Reshaping a nanobody against a Streptomyces helicase associated domain

A glutamate projects from a helical surface rich in alanine and leucine, offering hydrogen bond acceptors amid largely nonpolar surroundings. It belongs to the target, a helicase associated domain-containing protein from Streptomyces erythrochromogenes. Every structure and every effect on binding described here is predicted by computer, not measured.

Target sequence: MNGRKRHLPRPPGETPAERRAALWDRNLGIAARYAAEHGHLHVPTGCIAEGLRLDAWLYRQRRAWRNGQLTPRQQAALTELGVAVEAPSASMQVPAAGDPG

Starting nanobody: QVQLQESGGGLEQAGDSLRLSCAASGLTLDLYAMGWFRQAPGKEREFVAYILWSSGITYYTNSVKGRFTISRDNAKNTVYLQMNSLKPEDTAVYYCARGRLGKVGTRESAYDYWGQGTQVTVSS

Folding the sequences together gives this model.
């Protein structure tokens, strides 16, 4: 049990899409427990919670959100936890490609 | 004036079950945490459970895990606390609360709307 990664057997009848959703929900639960215990999700760089690099996972969620890659359900769940995100909108802080803000 | 109204408290025997309700009016719950707290005589108010309205994620203080269940009904804008296997130490005034937007936690400071409370008394 020493940091070596292993592939656990997939539950019978689970599709790849169902597995991806279950893993996302598991990671969300880890973030929710961290928030409950600390009162925030301002995790330190390198933070590992329940085996998850929580800092990296949150970074990926914010990036996915900005790129339109999260479902509305995922966006709502992250909003509930206070994950700050700059949603695509008319008043963007990131410069549009050659377009005024 | 009251935006959160608890109900369902009462006198129970140890081992009994009771369901509390918390109805919200004039208050949106979508994207917020809803929580239950309790205050026993002579004690500080303590966290019991919360539910994140949109995701349905729940969190419980250790002393109630496996006995209490928090749930919600979107159509009725209502949060419930099902309390099974009641113990005398569950005796308290139970308060419903809505979390501040973007705040999750077990501390009172994470919540900005509070009900007036409902008394639960459990005799041995």
């Amino acid at each position: 049990m020493n940091g070596r990664k292993r592939h656990l057997p997939r539950p019978p009848g689970e599709t790849p899409a169902e597995r991806r959703a279950a893993l996302w929900d598991r990671n969300l639960g880890i973030a929710a427990r961290y928030a409950a215990e600390h009162g925030h999700l301002h995790v330190p760089t390198g933070c590992i919670a329940e085996g998850l690099r929580l800092d990296a996972w949150l970074y990926r969620q914010r990036r996915a959100w900005r790129n339109g890659q999260l479902t509305p359900r995922q966006q709502a769940a992250l909003t509930e936890l206070g994950v700050a995100v700059e949603a695509p909108s008319a008043s963007m802080q990131v410069p549009a490609a050659g377009d005024p803000g | 004036q009251v935006q959160l109204q608890e109900s369902g408290g009462g006198l129970e025997q140890a081992g009994d079950s009771l369901r509390l309700s918390c109805a919200a009016s004039g208050l949106t719950l979508d994207l917020y945490a809803m929580g239950w707290f309790r205050q026993a005589p002579g004690k500080e108010r303590e966290f019991v459970a919360y539910i994140l309205w949109s995701s349905g994620i729940t969190y419980y203080t250790n002393s109630v895990k496996g006995r209490f269940t928090i749930s919600r009904d979107n159509a009725k804008n209502t949060v419930y606390l099902q309390m099974n296997s009641l113990k005398p130490e569950d005796t308290a005034v139970y308060y419903c609360a809505r979390g501040r937007l973007g705040k999750v936690g077990t501390r009172e400071s994470a919540y900005d709307y509070w009900g007036q409370g409902t008394q639960v008394t459990v005799s041995s």

Both chains are numbered sequentially, without an antibody numbering scheme. The glutamate is target Glu80, and the starting binder hydrogen bonds to it through Trp53, Ser54 and Ser55 in CDR2. Binder Tyr50, Ile57 and Tyr59 lie along the target helix running from Leu28 to Ala36, while Leu31 in CDR1 and Val104 and Thr106 in CDR3 add packing. Each variant is compared with the working design, the best so far, and replacements are always in the binder.

The first variant combines Leu31 to Gly, Leu52 to Met and Ile57 to Tyr, and scores far below the starting design. Leu31 rests on target Ala76, Thr79 and Glu80, and Ile57 on target Leu28 and Ala32. The variant has no reliable pose, so what takes the place of that packing is unknown.

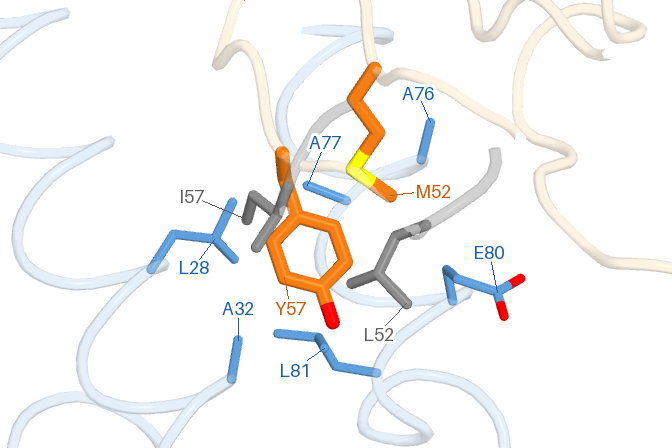
Ile57 to Tyr and Leu52 to Met near target Leu28, Ala32 and Glu80, with old side chains gray, new ones orange and target residues blue. Each close-up shows one of several predicted models, with close polar atoms joined by dashes; the discussion ignores those that don't recur across predictions.

With Leu31 to Thr, Thr106 to Val and Arg107 to Ser, the modelled interface deteriorates. The shorter Thr31 keeps its packing only with target Ala76, and Val106 merely grazes target Ala36. Position 107 has no stable contact either way. Thinner packing is a plausible cause.

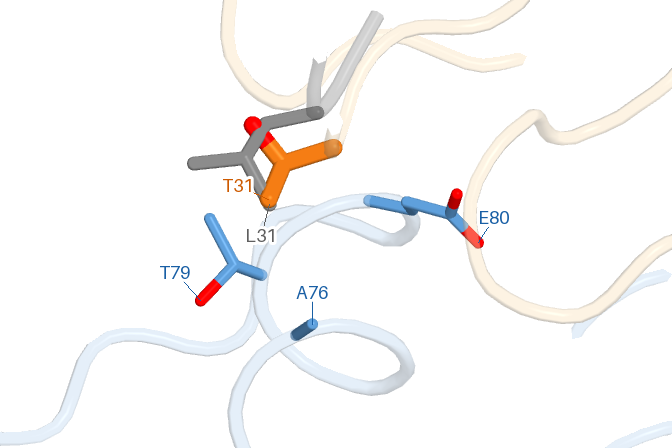
Leu31 to Thr beside target Ala76, Thr79 and Glu80.

Leu31 to Ile, Leu52 to Tyr and Tyr59 to Phe together score far below the working design. Leu52 only brushes target Glu80 and Leu81, and a ring may be too bulky there. With no dependable pose, however, that remains a guess.

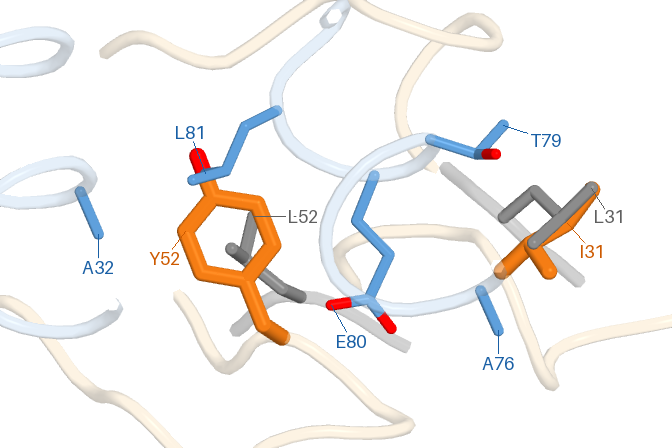
Leu31 to Ile and Leu52 to Tyr near target Ala76, Glu80 and Leu81.

Next come Leu31 to Ser, Gly99 to Ala and Arg107 to Ser, and the modelled interface deteriorates sharply. Ser31 hardly reaches the target, and binder Ser55 loses its hydrogen bonds to target Glu80. The two CDR3 positions make no lasting contact, so the weakened hold around the glutamate is the likelier explanation.

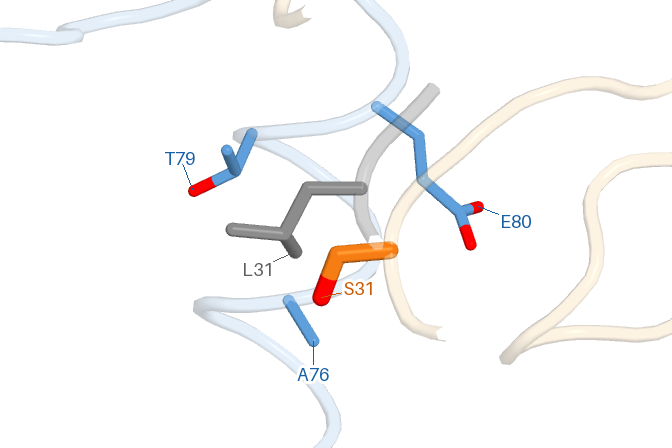
Leu31 to Ser beside target Ala76, Thr79 and Glu80.

Pairing Leu31 to Tyr with Ser55 to Arg gives a variant that scores far below the working design. Ser55 sits against target Ala77 and bonds to Glu80. Arginine could in principle pair with the glutamate, but target Arg73 is also close, and no trustworthy pose emerges.

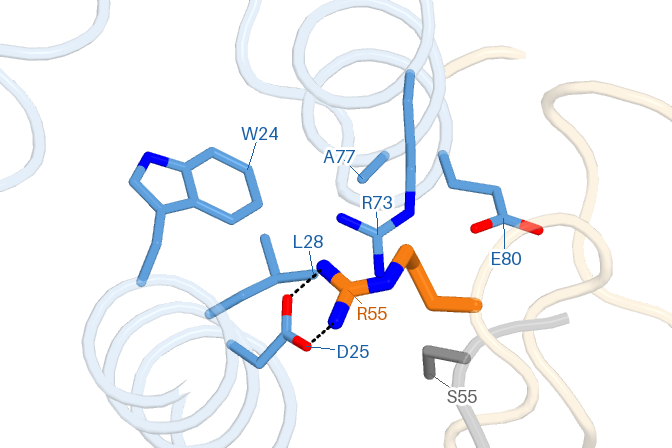
Ser55 to Arg among target Leu28, Arg73, Ala77 and Glu80.

In CDR3, Gly102 to Ile and Val104 to Ile make the modelled interface deteriorate greatly. Gly102 skims target Thr79 through Gly82, and Val104 fits against target Ala35 and Leu81. The added bulk may crowd this approach, though the variant cannot be placed with confidence.

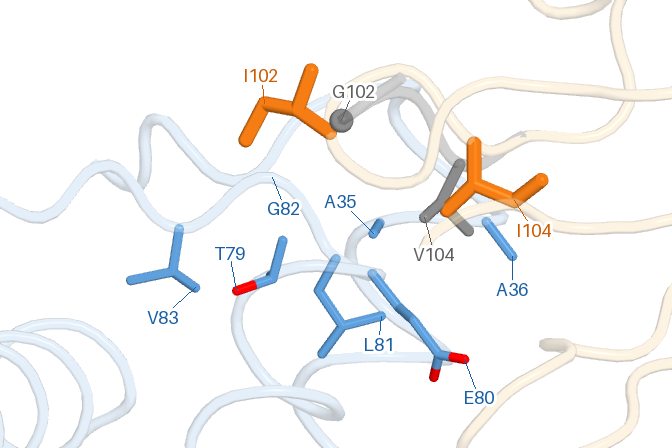
Gly102 to Ile and Val104 to Ile near target Ala35, Leu81 and Gly82, with the variant laid onto the earlier pose.

Leu31 to Val and Tyr32 to Glu, both in CDR1, score far below the working design. Tyr32 lies at the edge of target Glu80, so a glutamate there might bring like charges together. No reliable pose is available to confirm this.

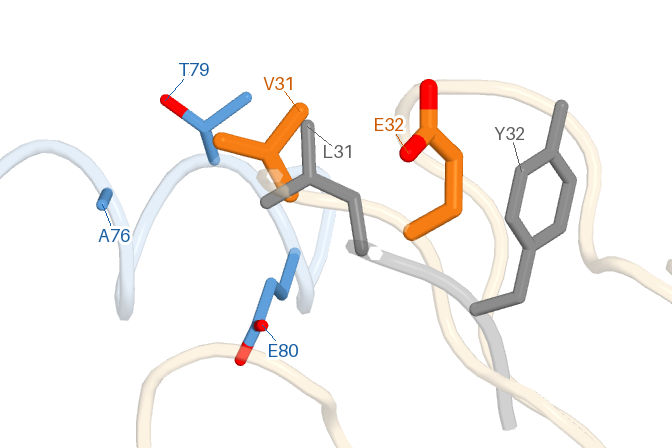
Leu31 to Val and Tyr32 to Glu near target Ala76, Thr79 and Glu80.

The modelled interface deteriorates under Leu31 to Ile, Tyr50 to Trp and Thr106 to Phe. Ile31 makes only glancing contact, while Trp50 packs against target Ala32 without the tyrosine's hydrogen bond to its backbone. Phe106 still meets target Ala36, but binder Ser55 lets go of Glu80. The larger rings apparently do not repay these losses.

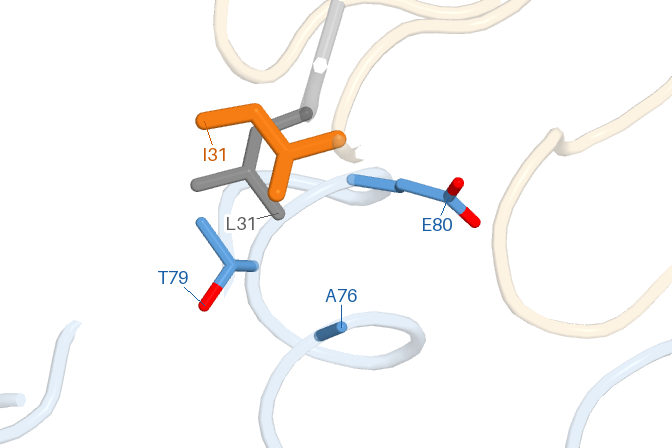
Leu31 to Ile beside target Ala76, Thr79 and Glu80.

A variant with Ser54 to Glu, Ser55 to Thr and Tyr59 to Arg scores below the working design. The binder adopts a different pose, in which Glu54 forms a salt bridge with target Arg26 and neither Thr55 nor Arg59 holds a steady contact. Repulsion between Glu54 and target Glu80 may disfavor the original arrangement.

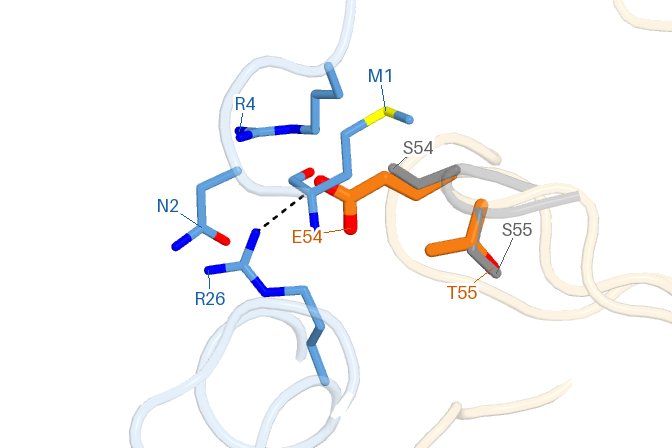
Ser54 to Glu and Ser55 to Thr with target Arg4 and Arg26, the old binder laid onto the new pose.

With Leu31 to Gly, Leu52 to Met and Ser55 to Ile, the modelled interface improves, and all three are carried forward. Met52 reaches target Leu28, Ala77 and Glu80. Ile55 trades the serine's hydrogen bonds for packing against target Leu28 and Arg73, while keeping Ala77. Gly31 gives up the leucine's packing, but the backbone of binder Ala33 now bonds to Glu80. The first variant also had Gly31 and Met52, so their value seems to depend on what occupies positions 55 and 57.

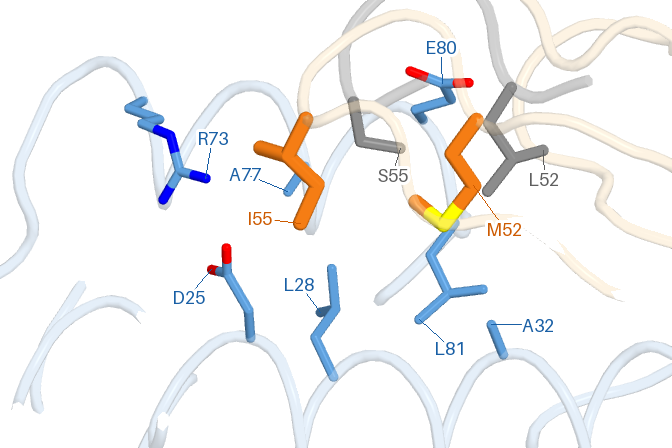
Ser55 to Ile and Leu52 to Met among target Leu28, Arg73, Ala77 and Glu80.

Ile57 to Tyr, Gly105 to Ser and Ser109 to Thr score below this new working design. Tyr57 leaves target Asp25 and Leu28, covers Gly29 and Ala32, and hydrogen bonds to Arg33, while binder Ile55 loses target Ala77. The CDR3 replacements touch little or nothing. These contacts do not clearly explain the decline.

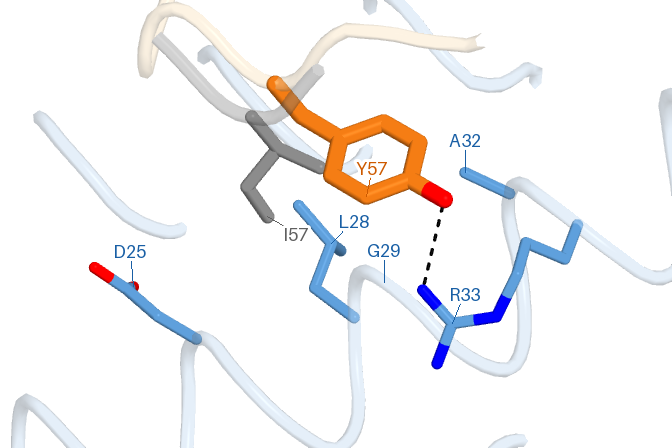
Ile57 to Tyr along target Asp25, Leu28, Gly29, Ala32 and Arg33.

After Tyr50 to Trp, Trp53 to Lys and Arg107 to Tyr, the modelled interface deteriorates severely. Trp50 spans target Ala32 and Ala36, Lys53 keeps the backbone bond to target Glu80, and Tyr107 grazes target Gly39. Binder Ser54 loses target Ala76, but that seems too little to account for the drop.

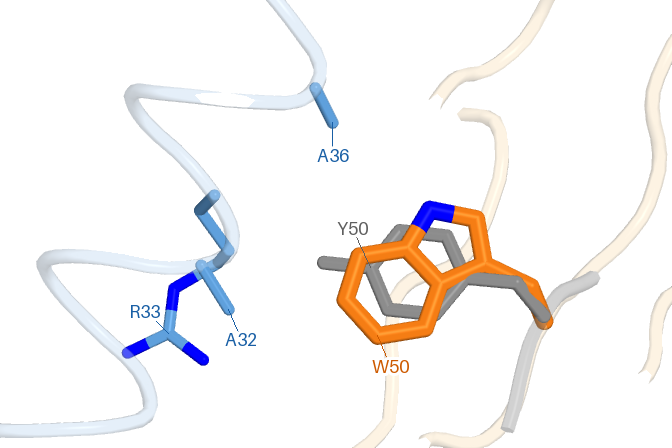
Tyr50 to Trp beside target Ala32, Arg33 and Ala36.

Tyr50 to Phe, Ile57 to Tyr and Asp112 to Gly score above the working design and are all kept. Phe50 preserves packing on target Ala36 and sheds a hydroxyl that no longer has a hydrogen bond to the target. Tyr57 lies over target Gly29, Ala32 and Arg33, bonding to the arginine. Position 112 stays clear of the target. Since Tyr57 made similar contacts in a variant that declined, it cannot take the credit alone.

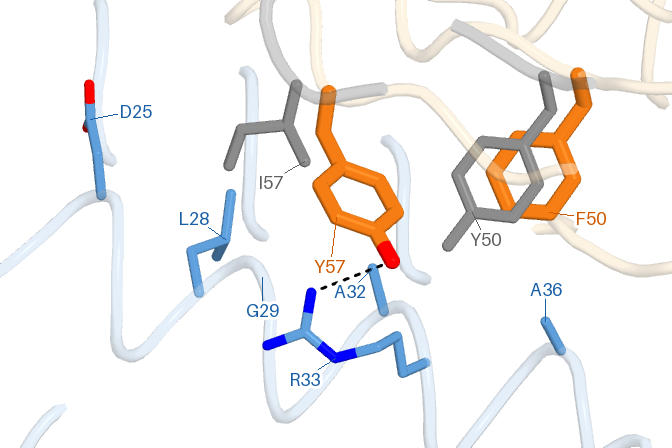
Ile57 to Tyr and Tyr50 to Phe along target Gly29, Ala32, Arg33 and Ala36.

Asp30 to Ser, Tyr32 to His and Leu101 to Pro leave the modelled interface about level, so the working design stays. Positions 30 and 101 have no persistent target contact, and His32, like the tyrosine, only brushes target Glu80.

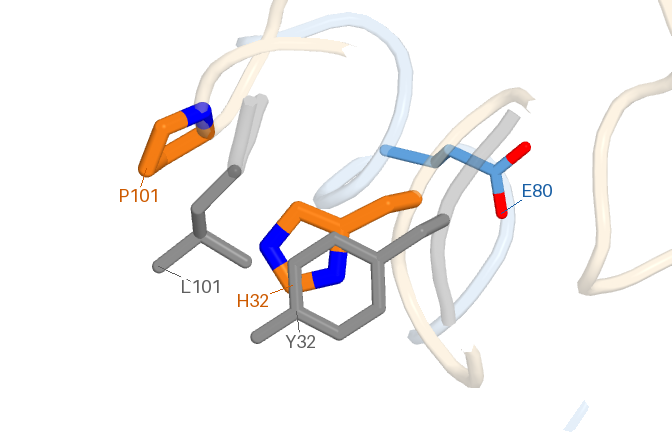
Tyr32 to His and Leu101 to Pro, shown with target Glu80.

Ile55 to Thr with Tyr57 to Ile scores below the working design. Thr55 retains target Leu28 but not Arg73, Ile57 gives up target Ala32 and Arg33, and binder Met52 slips off target Ala77. The smaller side chains probably cover too little of the two helices.

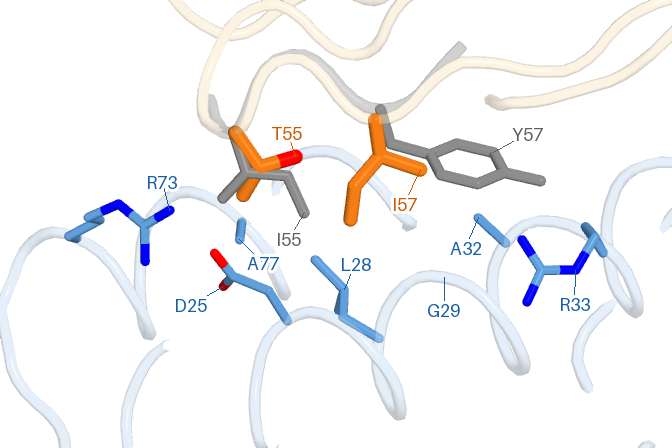
Tyr57 to Ile and Ile55 to Thr near target Leu28, Gly29, Arg33 and Arg73.

When Leu101 to Pro joins Gly105 to Ser, the modelled interface improves, and both enter the working design. Pro101 stays off the target, Ser105 lightly touches target Ala35, Ala36 and Gly39, and binder Arg107 now packs against Gly39. Proline and serine both restrict the backbone more than the residues they replace, so together they may steady CDR3. Neither brought a gain in its earlier combination.

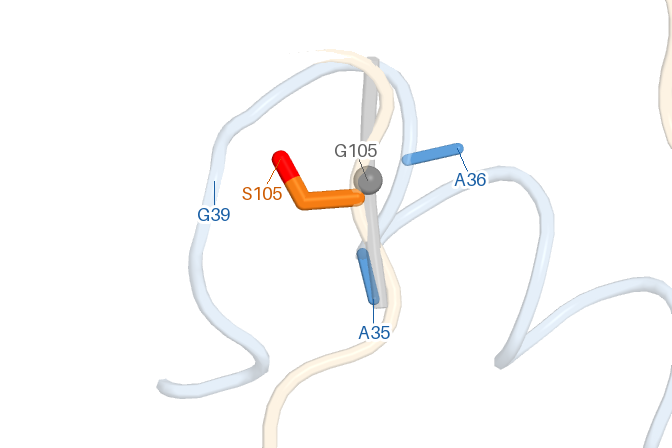
Gly105 to Ser near target Ala35, Ala36 and Gly39, the old binder laid onto the new pose.

The variant with Ile55 to Val and Gly102 to Ile scores far below the working design. Val55 keeps target Leu28 and Arg73 and adds Ala77, while Ile102 presses on target Gly82. Position 55 loses no partner, and Ile102 also appeared in an earlier steep decline, so crowding or backbone strain at 102 is the main suspect.

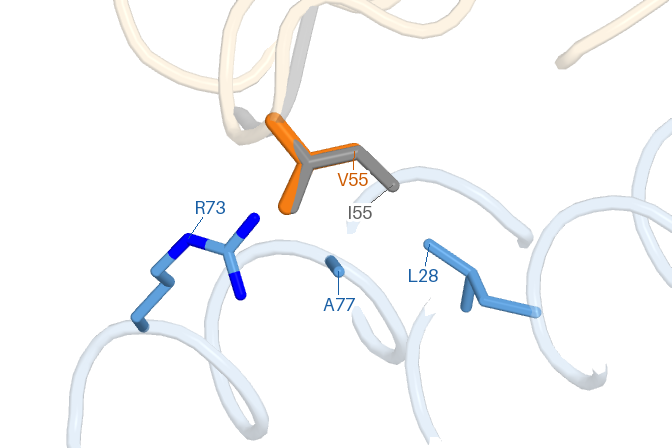
Ile55 to Val among target Leu28, Arg73 and Ala77.

The best design therefore carries Gly31, Phe50, Met52, Ile55, Tyr57, Pro101, Ser105 and Gly112. It scores far above the start, with a confidently predicted interface.

Final nanobody: QVQLQESGGGLEQAGDSLRLSCAASGLTLDGYAMGWFRQAPGKEREFVAFIMWSIGYTYYTNSVKGRFTISRDNAKNTVYLQMNSLKPEDTAVYYCARGRPGKVSTRESAYGYWGQGTQVTVSS

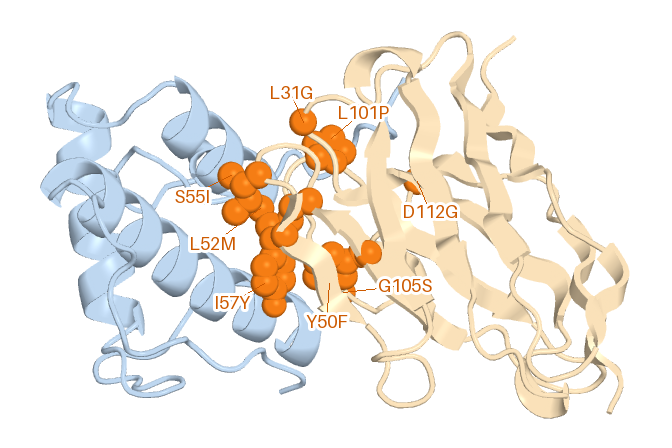
The final complex, with the target pale blue, the binder pale orange and side chains that differ from the start as orange spheres.

The predictions favor a binder that surrounds target Glu80 with hydrogen bond donors, here the backbones of Ala33, Trp53 and Ser54 and the Ser54 side chain. Beside them, they favor nonpolar residues, flexible Met52 and branched Ile55, that bridge from target Leu28 to the helix bearing Arg73 and Glu80. Aromatic rings at binder positions 50, 57 and 59 suit the flat stretch from target Gly29 to Ala36, with Tyr57 also bonding to Arg33. In CDR3, Val104 covers target Glu80 and Leu81, while Thr106 and Arg107 bond to the target backbone at Ala36 and His38.

They disfavor variants with a bulky residue at binder position 102, tryptophan at 50, or acidic residues near target Glu80. Because replacements always came in groups, these preferences apply most safely to the combinations seen here.